# Side-chain changes in a minibinder against PerR

The target is the transcriptional regulator PerR from Planctomycetota, or possibly one domain of it: MNKKTQKVKVDEIAEIRELLREYGVRATPARITVMQELRAANSPLSHSDLAEKLVPLGFDRATVFRNLNDLADAELISRAELGDHVWRFEAFDPDRPAGEKHPHFVCEACGNITCMEKLEFTPVSKRMTRAIGHITEILIKGLCNDCKAAGAV

The starting design is a 76-residue minibinder: MRFEELTEDRFFSFLMSIHDAVARRGRGGEGVSRKADELADEYMRLLKEGLSMEEALRRIFEEVLRLEEDFARYLQ

Modelled complex:
């Protein structure tokens, strides 16, 4: 077992502080907590999702709203609108080029969203997509395994 | 939009959409941006006064509708 695995949570706070400083954003407790929750999430979170996690820790809903705006404006988090008039937020993948968004799967039955971070275009497909223009969203729709299993009688 | 469709998430997402559009266009949006900030402050004040989220949204619903109209004109 390596040091990184044993110290993941402690190292994460220090990493987030440095990332915030790098982008010129003051590292307040609220901002660190928002970044931690977005990194821990398996899917993009709404303001309400974040408020439910942060309000019990002593942050009010306005603080959550303003920090999401500030972090998104600083390009430390991304915003996604997935067809339901609700913005969702996620930490960007440090292994992807700046401004490149990963695809999302949306289940047509339950509405659950899955980040498809490891889905890659082939080299030919990458060239074709760059020639089209600036892609802002890639959505994949279908039935998730749970909804597919629930529909199997 | 009917009031039953207005959730806190849709409210804040709408305000963020105003903020984003004003930032991208670079001018002419100070009025709608200010109104969006004022409405967020009003909503929070109502919550601090003890109203539920639903009660607070109901109190500001007509202002949300007027802001939607102002934003639509801004986008023209």
């Amino acid at each position: 077992m390596n040091k990184k695995t044993q110290k993941v949570k402690v190292d994460e706070i220090a990493e987030i502080r440095e990332l915030l400083r790098e982008y010129g954003v003051r590292a307040t407790p609220a901002r660190i907590t928002v970044m931690q929750e977005l990194r821990a999430a398996n899917s993009p979170l709404s303001h309400s999702d974040l408020a439910e996690k942060l309000v019990p820790l002593g942050f009010d809903r306005a603080t959550v709203f303003r920090n999401l705006n500030d972090l998104a404006d600083a390009e430390l988090i991304s915003r996604a609108e997935l067809g339901d008039h609700v913005w969702r937020f996620e930490a960007f993948d440090p292994d992807r080029p700046a401004g490149e968004k990963h695809p999302h799967f949306v289940c047509e039955a339950c509405g659950n969203i899955t980040c498809m971070e490891k889905l890659e275009f082939t080299p030919v497909s990458k060239r074709m997509t760059r020639a089209i223009g600036h892609i802002t969203e890639i959505l994949i729709k279908g039935l998730c395994n749970d909804c597919k299993a629930a529909g199997a009688v | 939009m009917r009031f039953e469709e207005l959730t806190e998430d849709r409210f804040f997402s709408f305000l963020m959409s105003i903020h984003d559009a004003v930032a991208r266009r670079g001018r002419g949006g100070e009025g709608v941006s200010r109104k969006a900030d004022e409405l967020a402050d009003e909503y929070m004040r109502l919550l601090k006064e003890g109203l539920s989220m639903e009660e607070a949204l109901r109190r500001i619903f007509e202002e949300v509708l007027r802001l939607e109209e102002d934003f639509a004109r801004y986008l023209q």

The site on the target includes helix residues His47, Ser48, Arg61, Ala62, Phe65 and Asn69, strand residues Arg79 and Phe89, and loop residues Ser46, Asp60, His85, Val86 and Trp87. The binder meets it mainly with its first helix. Every structure here is predicted, and every binding outcome is inferred from those structures rather than measured.

Each mutant is made from, and compared with, the best design so far, called the template.

## Mutant 1: Leu15Val

Problem: Leu15, in the binder's first helix, rests against target Phe65. Where does Leu15Val land relative to the starting template?

Solution: Above it in predicted binding, so Val15 is carried forward. Valine makes no steady target contact, but binder Glu8 gains contact with Phe65 and a hydrogen bond to target Ser48. The smaller side chain may let the helix settle more favorably.

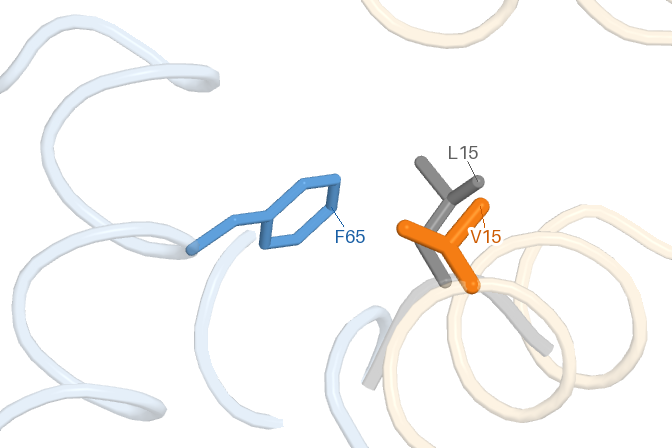
Leu15Val, with the old side chain in gray, the new one in orange and target Phe65 in blue. Each close-up shows one of several predicted models, with close polar atoms joined by dashes; the text counts only contacts that most of the models share.

## Mutant 2: Asp9Glu

Problem: Asp9, in the binder's first helix, hydrogen-bonds to target Ser46 and to the side chain and backbone of Ser48, nestling against Ser48 and Val86. Explain briefly how Asp9Glu changes predicted binding.

Solution: It sharply erodes predicted binding. Glu9 keeps the Ser48 backbone bond but loses the side-chain bond and packing there, while binder Glu8 loses Ser48 and Phe65. The longer acid probably fits this tight polar spot poorly.

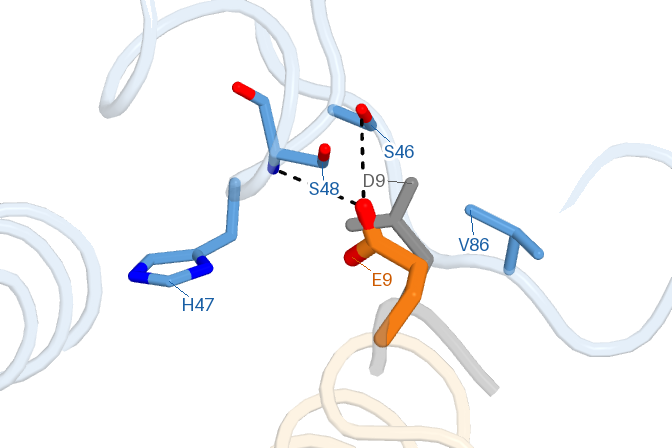
Asp9Glu beside target Ser46, His47, Ser48 and Val86.

## Mutant 3: Asp9Asn

Problem: Asp9Asn puts a neutral amide of similar size in place of the binder acid bonded to target Ser46 and Ser48. Does it represent an improvement?

Solution: No, a large regression is predicted. Asn9 makes the same contacts, so they do not explain the result. The negative charge may matter, since a carboxylate generally accepts stronger hydrogen bonds than an amide.

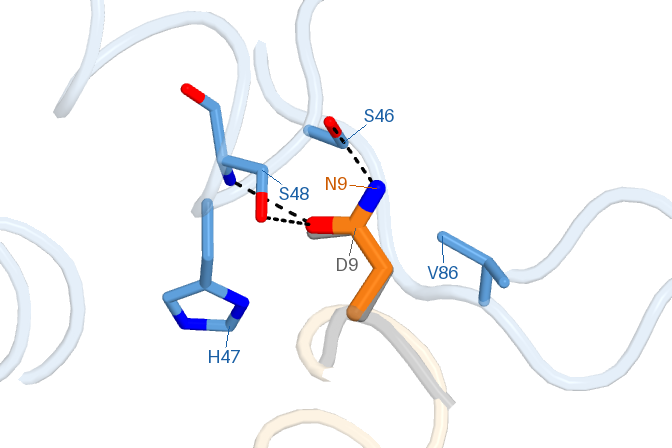
Asp9Asn with target Ser46, His47, Ser48 and Val86.

## Mutant 4: Asp9Ser

Problem: Asp9Ser shortens the binder side chain that meets target Ser46, Ser48 and Val86. Is it true, as my colleague thinks, that this mutant is predicted to bind more poorly than the template?

Solution: Yes, far more poorly according to the prediction. The binder cannot be placed reliably on the target. Serine is probably too short, and lacks the charge, to sustain the aspartate's hydrogen bonds.

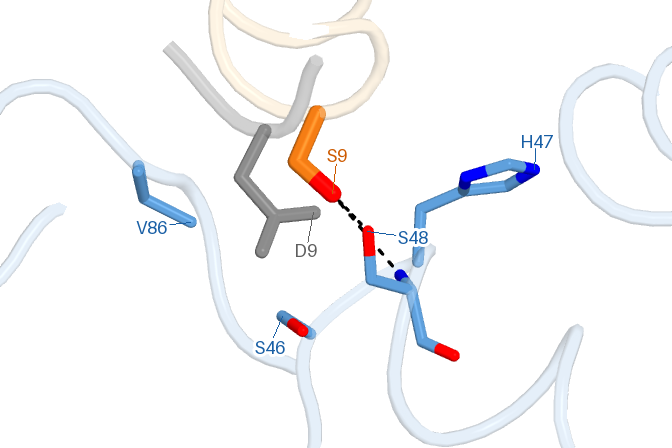
Asp9Ser and target Ser46, His47, Ser48 and Val86.

## Mutant 5: Leu47Met

Problem: Leu47, in the binder's second helix, only grazes target Arg61. Does Leu47Met strengthen or weaken the modelled complex?

Solution: It is predicted to weaken it. Met47 likewise only brushes Arg61, while binder Glu8 loses contact with target Phe65. The local contacts offer no explanation, so the effect may be indirect.

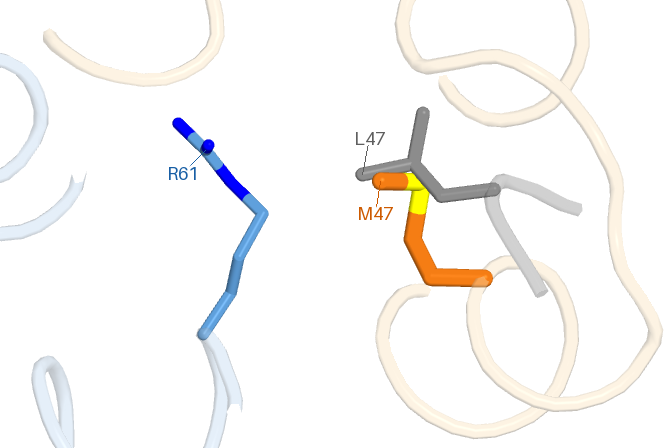
Leu47Met near target Arg61.

## Mutant 6: Glu8Asp

Problem: Glu8, in the binder's first helix, forms a salt bridge with target Arg61, hydrogen-bonds to Ser48 and lies against Phe65. Would Glu8Asp be predicted to bind less well than the template?

Solution: Yes, weaker binding is predicted. Asp8 keeps the salt bridge and bonds to target His47, but loses Ser48 and Phe65. Binder Asp9 also loses its bond to the Ser48 side chain. The shorter acid seems unable to span the same partners.

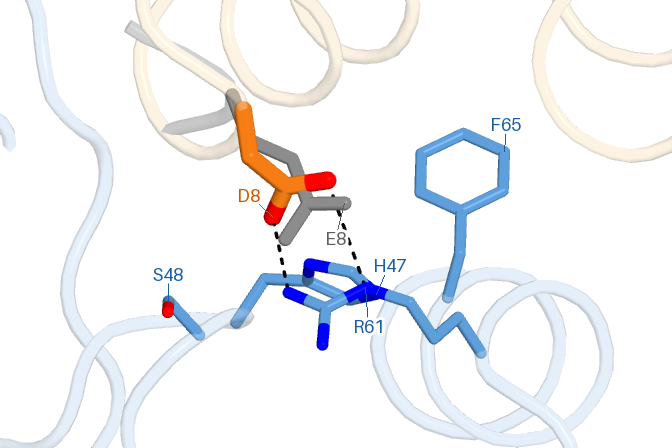
Glu8Asp among target His47, Ser48, Arg61 and Phe65.

## Mutant 7: Glu8Arg

Problem: Glu8Arg reverses the charge of the binder residue paired with target Arg61. Where does this mutant land relative to the template?

Solution: Far below it in predicted binding, with no dependable arrangement of the complex. A likely cause is that repulsion from Arg61 replaces the salt bridge, perhaps compounded by arginine's greater size.

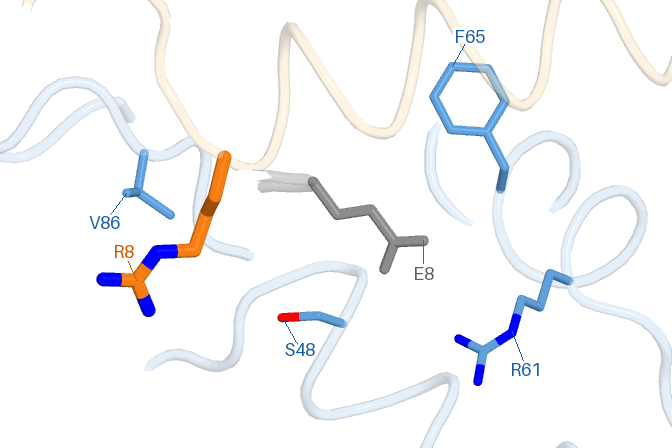
Glu8Arg with target Ser48, Arg61, Phe65 and Val86.

## Mutant 8: Lys48Asp

Problem: Lys48, in the binder's second helix, makes only glancing contact with target Asp60. Explain how Lys48Asp changes computed binding.

Solution: It greatly erodes predicted binding. Asp48 has no lasting target contact, and target Phe65 now touches binder Val15 instead of Glu8. Charges act at a distance, so attraction to Asp60 may have turned into repulsion.

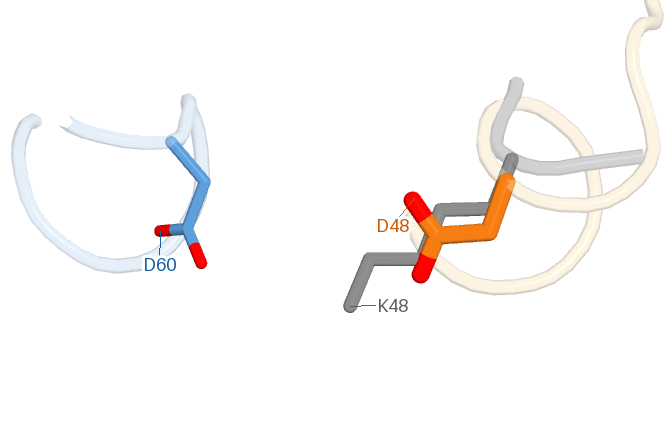
Lys48Asp and target Asp60.

## Mutant 9: Asp20Met

Problem: Asp20, in the binder's first helix, forms a salt bridge with target Arg79. Does Asp20Met represent an improvement in modelled binding?

Solution: Yes, a predicted improvement, and the template becomes Leu15Val+Asp20Met. Met20 gives up the salt bridge and lies against target Arg79 and Trp87. Covering the indole ring and the arginine's hydrocarbon stem plausibly outweighs an ion pair that competes with water.

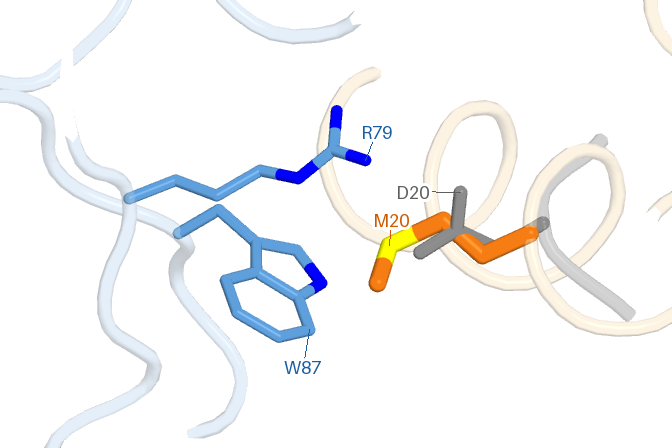
Asp20Met beside target Arg79 and Trp87.

## Mutant 10: Glu8Asn

Problem: In the new template, binder Glu8 still engages target Ser48, Arg61 and Phe65. My colleague thinks Glu8Asn is predicted to bind more poorly. Is that so?

Solution: Yes, the prediction agrees with your colleague. Asn8 hydrogen-bonds to target His47 and Ser48 but loses the salt bridge and the Phe65 contact. These neutral bonds apparently cannot replace glutamate's charge and reach.

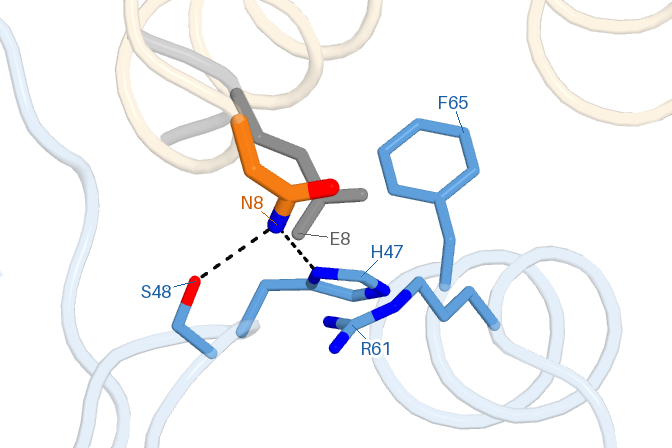
Glu8Asn among target His47, Ser48, Arg61 and Phe65.

## Mutant 11: Glu8Trp

Problem: Glu8Trp places a large aromatic group where the binder's acid meets target Ser48, Arg61 and Phe65. Is it expected to strengthen or weaken the complex?

Solution: It greatly weakens the predicted complex. Trp8 presses against target His47, Ser48, Ala51 and Arg61, but the salt bridge and hydrogen bond are gone. Bulk seems a poor substitute for polar pairing here.

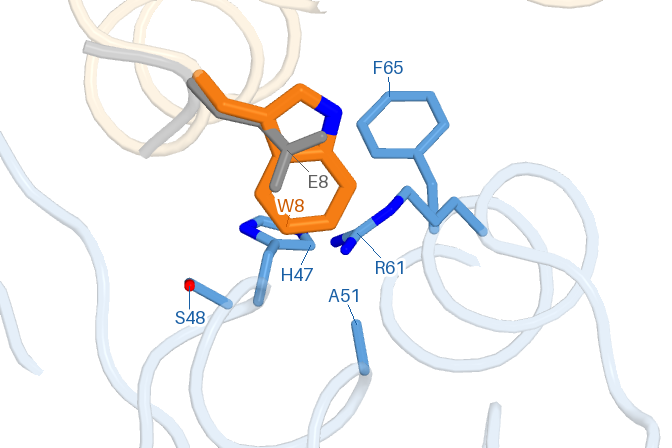
Glu8Trp with target His47, Ser48, Ala51, Arg61 and Phe65.

## Mutant 12: Ser13Leu

Problem: Ser13, in the binder's first helix, sits against target Val86 and Trp87 and hydrogen-bonds to the Trp87 backbone. Is Ser13Leu expected to bind less well than the template?

Solution: Yes, much weaker binding is predicted, and no trustworthy placement of the binder emerges. Leucine lacks the hydroxyl for that bond and is probably too large to sit so near the target's loop.

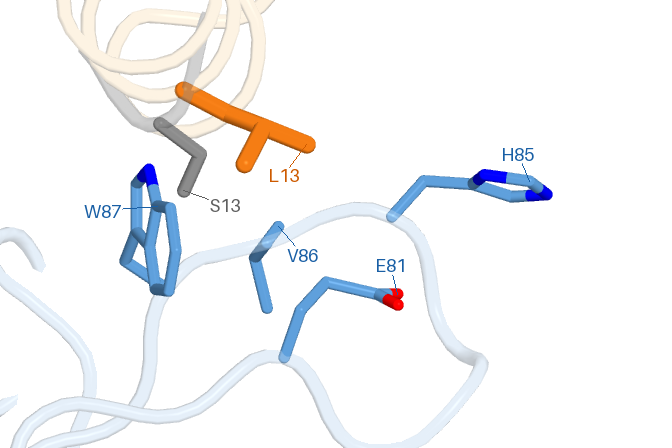
Ser13Leu with target Glu81, His85, Val86 and Trp87.

## Mutant 13: Asp9Glu

Problem: Asp9Glu is now made on the Met20 template, where binder Asp9 still contacts target Ser46, Ser48 and Val86. Where does this mutant land?

Solution: Far below the template in predicted binding. This time Glu9 bonds to the serine side chains but loses the backbone bond and packing at Ser48. Binder Glu8 again loses Ser48 and Phe65, suggesting that the extra length unsettles its neighbor on either template.

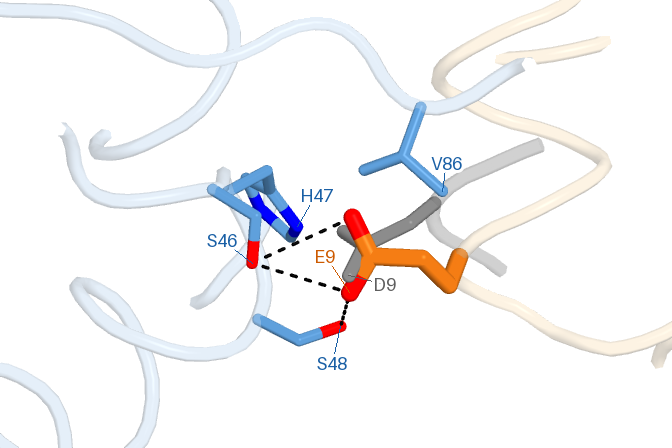
Asp9Glu alongside target Ser46, His47, Ser48 and Val86.

## Mutant 14: Phe12Gln

Problem: Phe12, in the binder's first helix, leans on target His47 and Phe65. Explain briefly how Phe12Gln changes modelled binding.

Solution: It leaves predicted binding about as it is, and the template keeps Phe12. Gln12 touches the same residues, which suggests that an aromatic ring is not essential here.

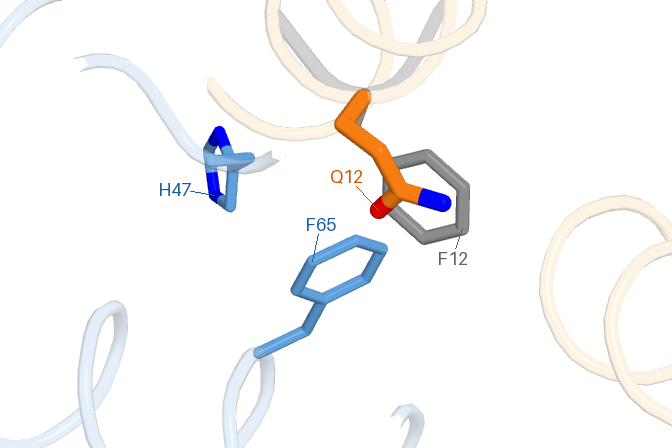
Phe12Gln beside target His47 and Phe65.

## Mutant 15: Glu8Asp

Problem: Glu8Asp, now on the Met20 template, shortens the binder acid that meets target Ser48, Arg61 and Phe65. Is it an improvement?

Solution: No, a predicted regression. Asp8 keeps the salt bridge and this time bonds to target Ser48 as well as His47, yet still misses Phe65. Reach again appears to matter alongside charge.

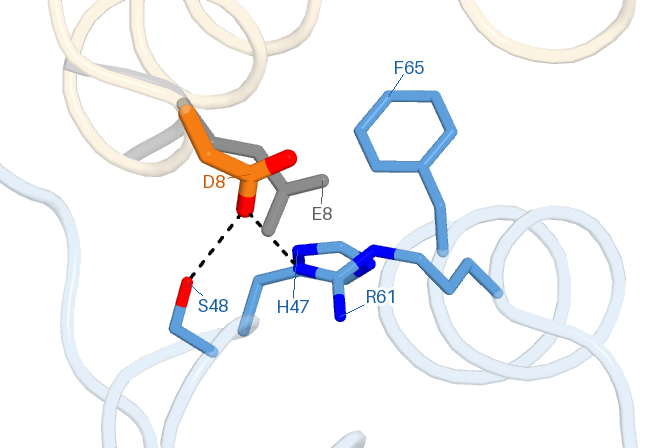
Glu8Asp with target His47, Ser48, Arg61 and Phe65.

## Mutant 16: Phe12Asn

Problem: Phe12Asn puts a small amide where the binder's ring touches target His47 and Phe65. My colleague thinks its predicted binding is poorer than the template's. Do you agree?

Solution: No, computed binding is comparable, and the template is unchanged. Asn12 still touches His47 and Phe65, so even a short polar side chain seems sufficient.

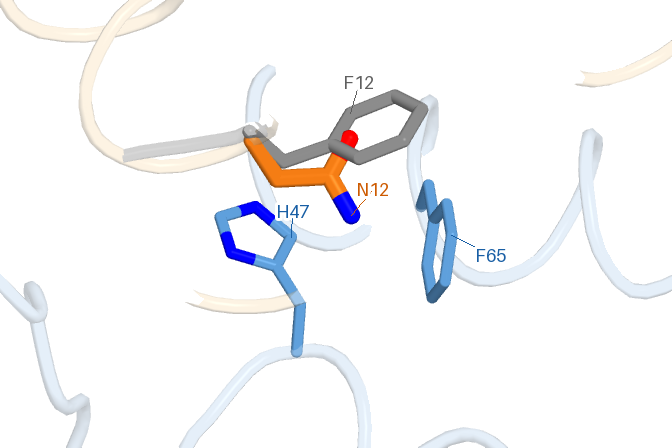
Phe12Asn near target His47 and Phe65.

## Mutant 17: Met44Leu

Problem: Met44, in the binder's second helix, lies across target Arg61, Ala62 and Phe65. Does Met44Leu strengthen or weaken the modelled complex?

Solution: It is predicted to do neither, so Met44 stays. Leu44 loses Arg61 but retains Ala62 and Phe65, probably the more useful part of this nonpolar contact.

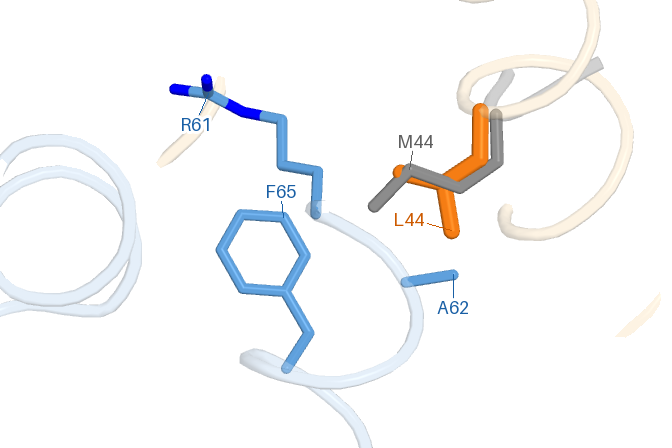
Met44Leu beside target Arg61, Ala62 and Phe65.

## The final design and what PerR wants

The best design is Leu15Val+Asp20Met, which has a confidently modelled interface and is predicted to bind far better than the start: MRFEELTEDRFFSFVMSIHMAVARRGRGGEGVSRKADELADEYMRLLKEGLSMEEALRRIFEEVLRLEEDFARYLQ

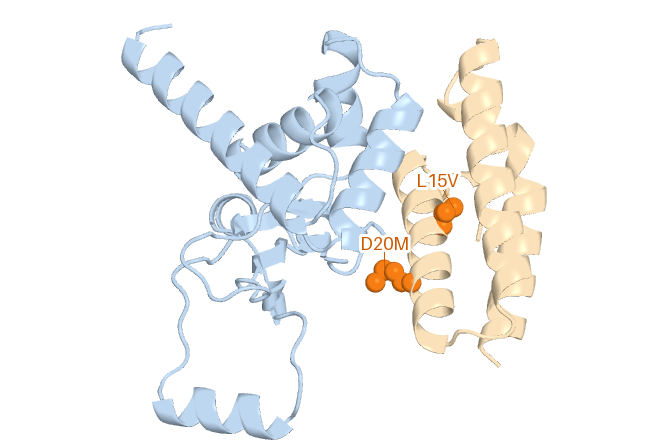
The final complex, with the target in pale blue, the binder in pale orange and the side chains from Leu15Val+Asp20Met as orange spheres.

The predictions favor a closely fitted polar core on the binder's first helix. Position 9 wants aspartate against target Ser46 and Ser48, and the longer or neutral replacements tried all fare far worse. Position 8 wants glutamate, which reaches target Ser48, Arg61 and Phe65 together. Shortening it is costly, and a bulky aromatic or positive residue much more so. Position 13 favors serine over leucine against the backbone of target Trp87.

Around that core, the predictions favor methionine over aspartate at binder position 20, against target Arg79 and Trp87, and valine over leucine at position 15. Position 12 accepts phenylalanine, glutamine or asparagine. Binder Arg10, Met16 and Ser17 also contact the target, but their preferences are untested.

On the binder's second helix, methionine and leucine serve about equally at position 44, against target Ala62 and Phe65. Even the rim affects predicted binding: leucine is favored over methionine at position 47, and aspartate is best avoided in place of Lys48, near target Asp60.